The starting design is a nanobody that sits against a bacterial SRPBCC domain-containing protein, reaching its helices and loops with all three CDRs and a little framework.

Target sequence: MDTSTIPGFGLGVRSLVKTMEVAALPDDVWAAWTSNEGITSWWGPAAVNIELRIGGAYEILFSLDPPEGERGSEGCRVLAYVPGESLSFTWNAPPHLPLRSSNTWVVLSFDDAGSGRTAVRLVHTGFLDGPDWDDYMAYFDSAWGYVLDLLRDHWS

Starting binder: QVQLQESGGGLVQAGGSLRLTCALSERVSSDYVMGWFRQPPGKEREFVASLKLINDLTHYTDSVKGRFTISRDNAENTLYLQMNSLKTEDTAVYYCAANRYGYFVIEEDYDYWGQGTQVTVSS

Predicted complex (target, then binder):
């Protein structure tokens, strides 16, 4: 069997992995990602629309000045969650990158690290091969680092 | 288009203080994120601090926490960086920058940049 002719099964799918310890309990850190008030408290976007259910909205709007569709994570959806343990949602590229209409997704895990702390693991996955995908990955390699620093600083 | 002009750089001894000023040419939307970056000699430009205008949320790179403070004066359209307890590794050209849309506050997201002001910390 010539595997070079089988489309897409695992080949070219890449992931970013970020880890961060924060000074809060897993239930509290999970809650900070799963409600409008939670996201607003540490990330501070212009608007938030989170509907915590499978297929519910996971929309973080960073500015209201741009046209609708260019404000943040419009159209992103909740994929799965286990309260206090995990959350997954679709994610999109920023408006200036060409792959904004192509879905990727994030999986967050929240594990007890002892001493009132949580180990946060963020996996952003679904990146295919190619230079536009490389740019997309490079953008979020930097962006998630910043975001997790904000999360850590929220409880510091 | 907003224009940014840094001032306040100079030569200072280790342990000393400086206050950098960034003058904005016009008032900007509260959606903006303002930032300070620096480029040490022979190194790439790196993030120092940011301030979200909508809620005054601040963020600092670890090496400057507790020593540097970002702040603003809306009445004068001015951003500040107060730098205390300066170290020789703080030597760099410091840049003021503005991110119009408040997306992620990485360097790529900043739309407007000043020309930079030199800070030199002597031992």
């Amino acid at each position: 069997m010539d595997t070079s002719t089988i489309p897409g099964f695992g080949l070219g799918v890449r992931s970013l992995v970020k880890t961060m310890e924060v000074a809060a309990l897993p239930d509290d850190v999970w809650a900070a990602w799963t409600s409008n008030e939670g996201i607003t408290s540490w990330w501070g976007p212009a608007a938030v629309n989170i509907e915590l259910r499978i297929g519910g909205a996971y929309e973080i709007l960073f500015s209201l000045d741009p046209p609708e569709g260019e404000r943040g994570s419009e159209g992103c959806r909740v994929l799965a969650y286990v309260p206090g343990e995990s959350l997954s949602f679709t994610w999109n590229a920023p408006p200036h990158l060409p792959l904004r209409s192509s879905n990727t997704w994030v999986v967050l895990s929240f594990d007890d690290a002892g001493s009132g702390r949580t180990a946060v693991r963020l996996v952003h996955t679904g990146f295919l091969d190619g230079p536009d995908w490389d740019d997309y990955m490079a953008y979020f390699d930097s962006a998630w680092g910043y975001v997790l620093d904000l999360l850590r600083d929220h409880w510091s | 288009q907003v224009q940014l002009q840094e001032s306040g750089g100079g030569l200072v001894q280790a342990g000393g203080s400086l206050r950098l000023t960034c003058a904005l040419s016009e008032r900007v939307s509260s959606d903006y994120v303002m930032g300070w970056f620096r480029q040490p000699p022979g190194k790439e430009r790196e993030f120092v601090a940011s301030l979200k205008l909508i809620n005054d949320l601040t963020h600092y790179t670890d090496s400057v926490k507790g020593r540097f403070t970002i702040s603003r004066d809306n009445a004068e359209n001015t951003l500040y960086l107060q730098m205390n307890s300066l170290k020789t590794e703080d030597t760099a050209v410091y840049y003021c920058a503005a991110n119009r849309y408040g997306y992620f506050v990485i360097e790529e997201d900043y739309d407007y940049w000043g020309q930079g002001t030199q800070v030199t910390v002597s031992s």

Numbering runs sequentially along each chain, without an antibody scheme. In the binder's CDR3, Phe104 nestles among the target's Trp43, Phe62, Tyr139, Phe140, Ala143 and Val147, while its neighbour Tyr103 lies against nearby loops. CDR1 meets the target's Ser63 to Asp65 stretch, and CDR2 reaches from target Trp43 and Ala46 to the helix bearing Tyr146. Framework residues Asp62 and Lys65 form salt bridges with target Arg152 and Asp153.

Every structure and outcome here is a computer prediction, untested by experiment.

## S50N+D109I

Would S50N+D109I improve the starting design? Probably not; it looks far worse. Binder Asp109 originally hydrogen-bonds to target Tyr139, while binder Ser50 only grazes target Tyr146. The mutant cannot be placed reliably on the target, so there are no new contacts to read, and neither mutation can be singled out.

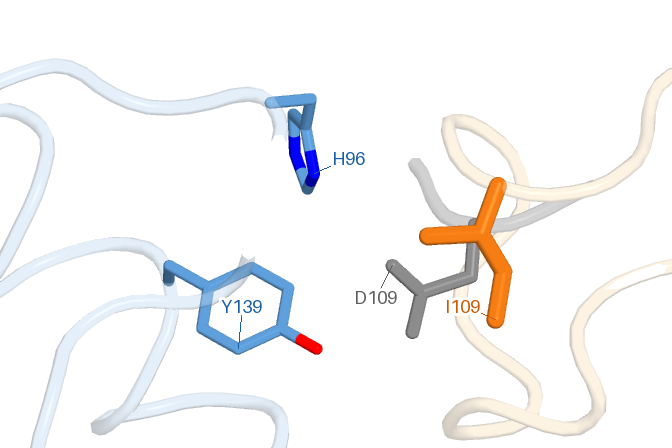
D109I near target His96 and Tyr139, with the old side chain gray, the new one orange and target residues blue. The close-ups each come from a single predicted structure, whose polar contacts are dashed; only those that persist from model to model count as bonds in the text.

## G102K

Does binding drop after G102K? Yes, it is predicted to fall. The glycine skims target Phe62, and the lysine only brushes Phe62 and His96. These contacts explain little, though the loop may need glycine's flexibility or small size.

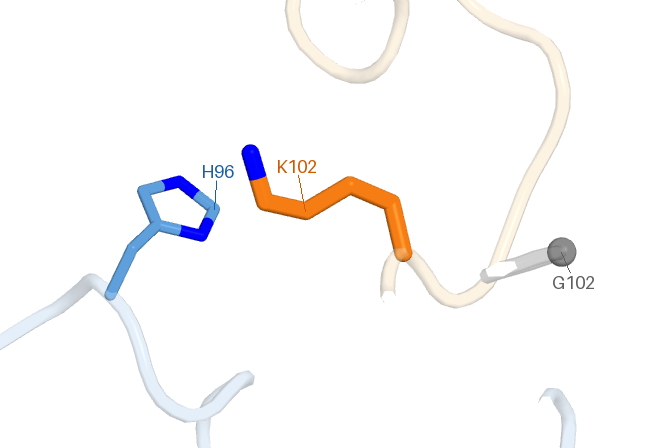
G102K beside target His96, with the old binder overlaid on the new pose.

## D109Y

With D109Y, would the binder hold on more firmly? No, about as firmly as before, by prediction. Tyrosine trades target Tyr139 for packing against Pro94, Pro95 and His96, plus hydrogen bonds to His96. CDR1 also rearranges, losing hydrogen bonds to target Ser63 and Asp65. Gains and losses seem to cancel, and the starting design remains the running best.

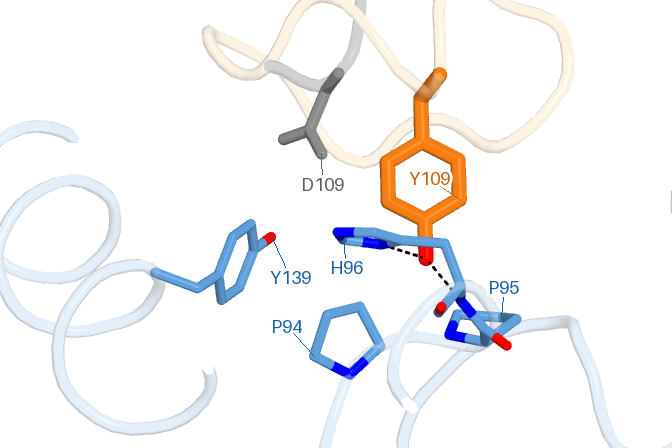
D109Y with target Pro94, Pro95, His96 and Tyr139.

## L57F

Would L57F make a better binder? Probably, yes. In CDR2, leucine hardly reaches target Trp42 and Trp43, whereas phenylalanine rests against both, along with Gly44 and Leu150. Binder Asn55 also gains a hydrogen bond to the target's Gly44 backbone. The larger ring likely covers a hydrophobic patch that leucine leaves open, and L57F is carried forward.

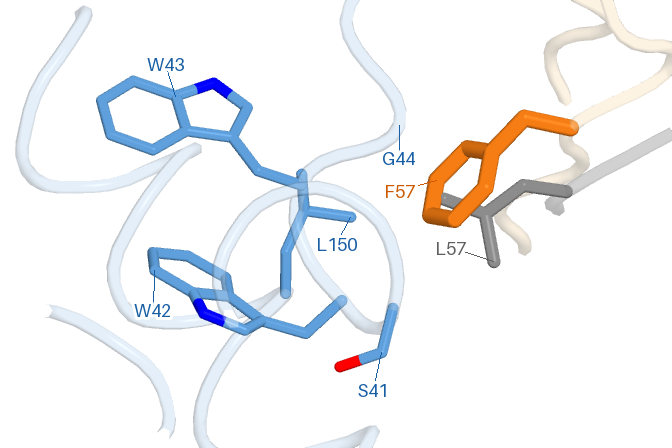
L57F among target Trp42, Trp43, Gly44 and Leu150.

## Y103D+F104I

Does binding weaken with Y103D+F104I? Yes, the predicted drop is large. Binder Tyr103 touches target Phe62, Arg71, Gly72, Pro94 and Pro95, and aspartate keeps only Phe62. Next door, isoleucine picks up target Tyr146 but loses Trp43, Phe62, Phe140 and Val147. Removing both rings probably hollows out the centre of the interface.

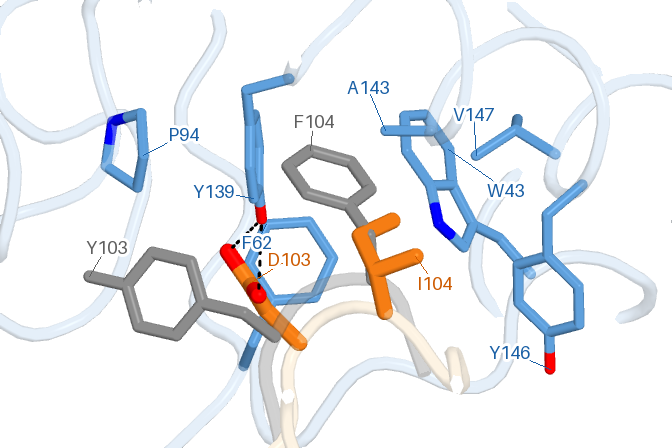
Y103D+F104I with target Trp43, Phe62, Pro94, Tyr139 and Tyr146.

## D31H+K52Y

Would D31H+K52Y give a firmer grip? No, the modelled grip is much looser. Binder Asp31 hydrogen-bonds to the target backbone at Leu64 and Asp65, and binder Lys52 does so at Trp43 and Gly44. Histidine instead leans on target Ala46 and Ser63, while tyrosine touches Gly44 and hydrogen-bonds to Tyr146. Binder Phe57 also loses part of its patch. The new rings seem a poor exchange, though their separate effects are unknown.

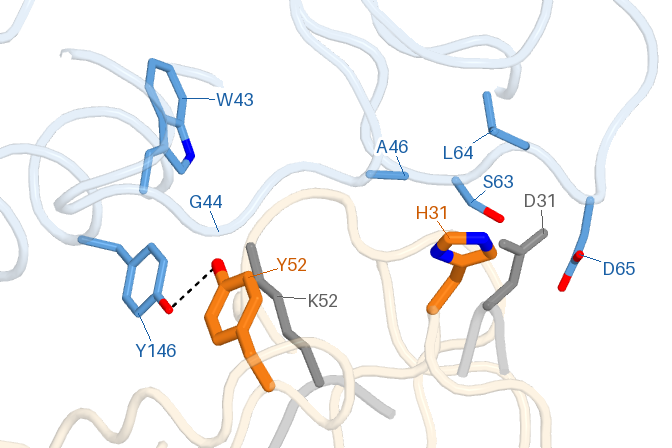
D31H+K52Y with target Trp43, Gly44, Ala46, Ser63 to Asp65, and Tyr146.

## D31I

Would D31I alone help? Probably not; it looks far worse. Isoleucine makes no lasting contact, and binder Ser29 loses its hydrogen bond to target Asp65, although binder Tyr32 now meets target Ser63. Aspartate's hydrogen bonds apparently outweigh any repulsion from the target's nearby Asp65.

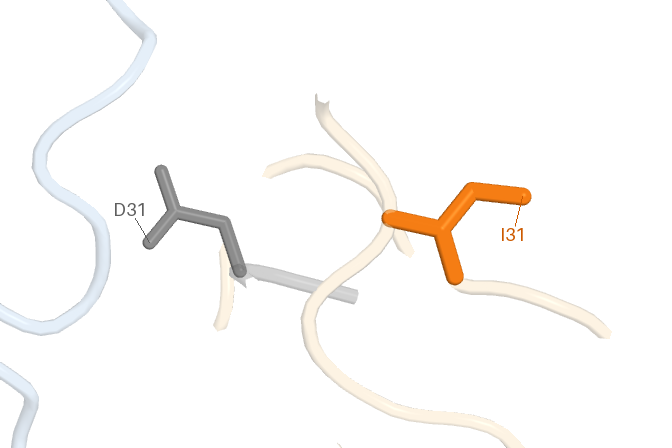
D31I, with the old binder overlaid on the new pose.

## Y101R

Does Y101R reduce binding? No, predicted binding stays level. The backbone hydrogen bond to target Ser63 survives, while the side chain moves from target Pro66 to His96. It looks like an even trade, and the running best still carries only L57F.

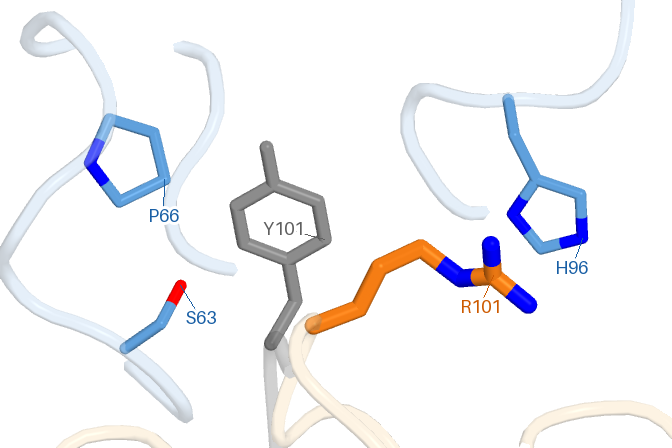
Y101R with target Ser63, Pro66 and His96.

## H59K+F104L

Would the binder hold tighter with H59K+F104L? No, it is expected to hold less tightly. Lysine keeps histidine's contacts with target Tyr146 and Leu150 and adds a salt bridge to Asp153. Leucine retains most of the pocket but misses target Val147, and binder Tyr103 loses its hydrogen bond to target Gly72. Poorer filling of the pocket is a plausible cause, but H59K could contribute.

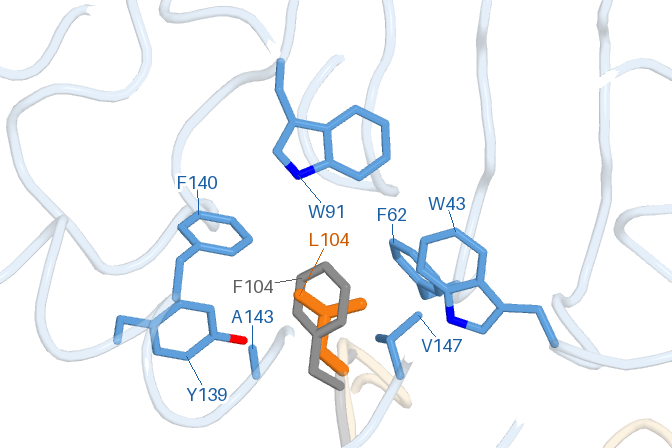
F104L among target Trp43, Phe62, Tyr139, Phe140 and Val147.

## I54L+V105A

Is I54L+V105A an improvement? Probably, yes. Binder Leu54 stays on target Ala46 while giving up Leu64, and binder Ala105 touches target Tyr146 as valine does. The contacts do not explain the gain, though a subtly easier fit is possible. Both mutations join L57F in the running best.

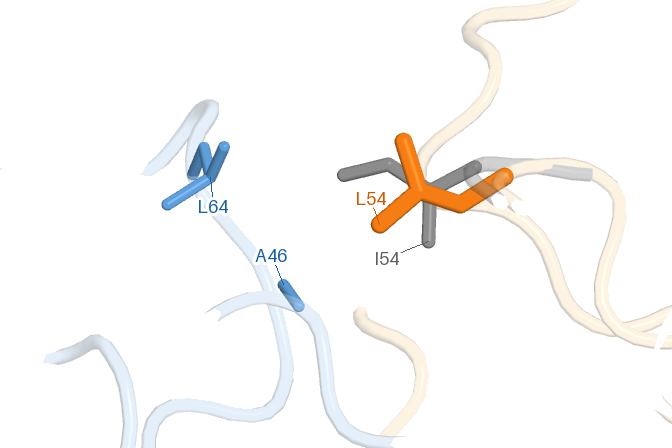
I54L beside target Ala46 and Leu64.

## Y101R+Y110F

Does binding fall after Y101R+Y110F? No, it is predicted to rise instead. Arginine leaves target Ser63 and Pro66 for His96, while binder position 110 has no stable contact with either side chain. Nearby, binder Ile106 gains target Tyr146, and binder Glu108 switches its hydrogen bond from target His96 to Ser142.

Since Y101R alone is neutral in the earlier background, the benefit may come from Y110F reshaping CDR3, or from mutations acting together. Both are carried forward.

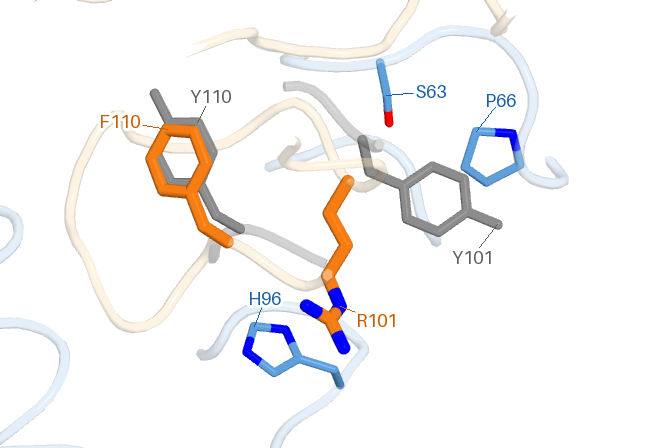
Y101R+Y110F with target Ser63, Pro66 and His96.

## D31M+F57Y

Would D31M+F57Y strengthen the hold? No, the computed hold is weaker. Methionine loses aspartate's contacts with the target's Ser63 to Asp65 loop, though binder Tyr32 picks up target Phe62 and Ser63. Binder Tyr57 keeps only target Leu150, perhaps because its hydroxyl fits badly beside the tryptophans. Either mutation could account for the decline.

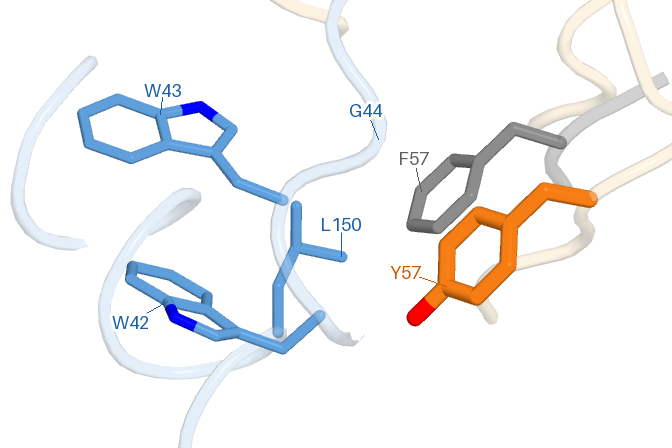
F57Y with target Trp42, Trp43, Gly44 and Leu150.

## Y103F+F104I

Would Y103F+F104I make the binder better? Probably not; it looks much worse. Binder Phe103 preserves tyrosine's packing and loses just the hydrogen bond to target Gly72. Binder Ile104, however, keeps only target Ala143 and Tyr146. This suggests that a short, branched side chain cannot fill the pocket, although F104I is never tested alone.

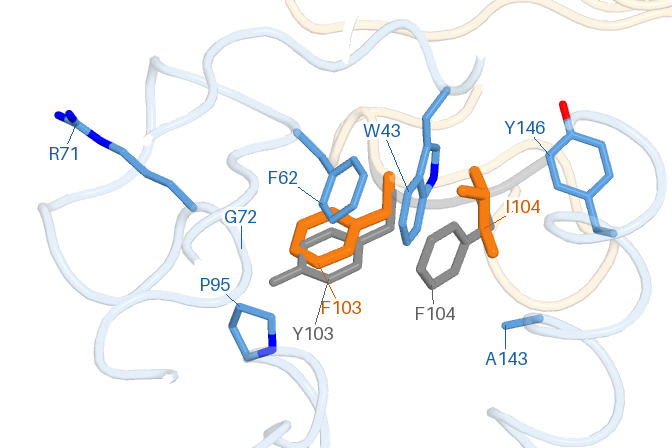
Y103F+F104I with target Trp43, Phe62, Gly72, Ala143 and Tyr146.

## Y103T+F104Y

Does Y103T+F104Y lower binding? No, it stays about level in the prediction. Threonine touches only target Phe62, but binder Tyr104 retains the pocket contacts apart from Trp43, and binder Glu108 regains its hydrogen bond to target His96. A ring therefore seems more important at binder position 104 than at 103. The running best is unchanged.

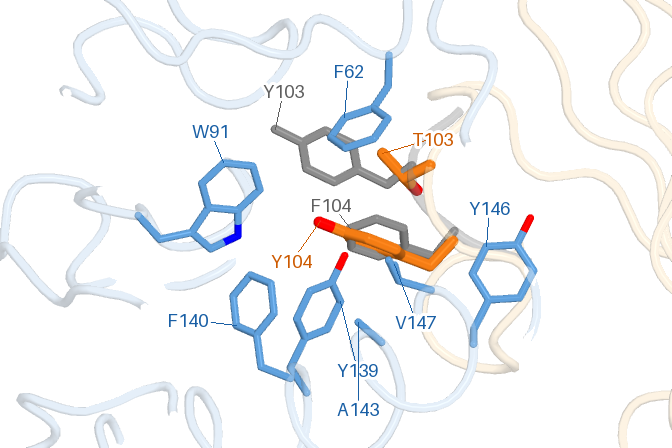
Y103T+F104Y among target Phe62, Tyr139, Phe140, Tyr146 and Val147.

## F57Y+A105R

With F57Y+A105R, would the binder grip more firmly? No, far less firmly, by prediction. Tyrosine loses steady contact with the whole tryptophan patch, and binder Asn55 loses its bond to target Gly44. Arginine, like alanine, touches target Tyr146, adding bulk and charge without a new partner. Both changes may disturb the fit.

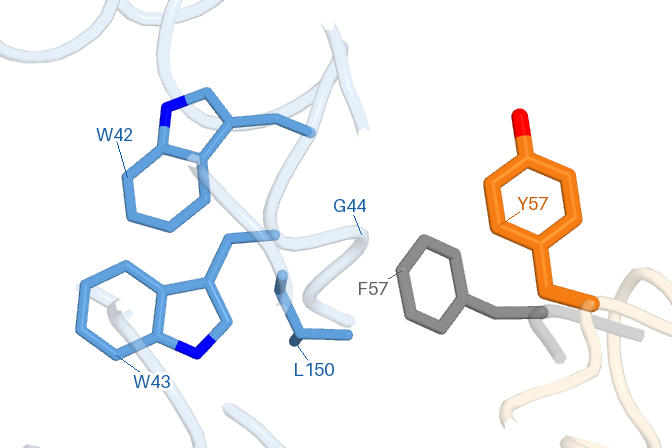
F57Y in this mutant, with target Trp42, Trp43, Gly44 and Leu150.

## What this target wants

The best design is L57F+I54L+V105A+Y101R+Y110F, predicted to be far better than the start, with a confidently modelled interface.

Final binder: QVQLQESGGGLVQAGGSLRLTCALSERVSSDYVMGWFRQPPGKEREFVASLKLLNDFTHYTDSVKGRFTISRDNAENTLYLQMNSLKTEDTAVYYCAANRRGYFAIEEDFDYWGQGTQVTVSS

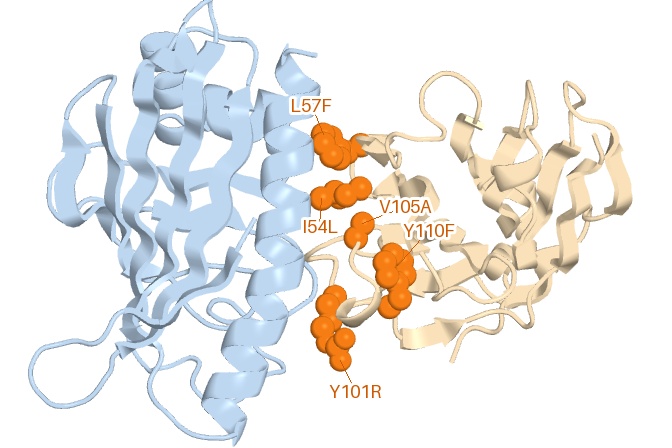
The final complex, with the target pale blue, the binder pale orange and mutated side chains as orange spheres.

The predictions favor two aromatic anchors on the binder. Phe104 fills the pocket around target Phe62, Tyr139 and Phe140. Tyrosine appears tolerable there, but every mutant with leucine or isoleucine does worse. Binder Phe57 covers the target's Trp42 and Trp43 patch, outperforming leucine in a direct comparison, while both mutants carrying tyrosine there fall behind.

They also favor binder Asp31 for hydrogen-bonding to the target's Leu64 and Asp65 backbone, despite the neighbouring negative charge, and glycine over lysine at binder position 102. Binder positions 101, 103 and 109 allow some variation. Its Leu54, Ala105, Arg101 and Phe110 are supported as pairs, without individual credit.

The changes to avoid, as modelled, are shrinking the aromatic anchors, replacing the binder's Asp31 with a hydrophobic residue, and putting long charged side chains at its small CDR3 positions.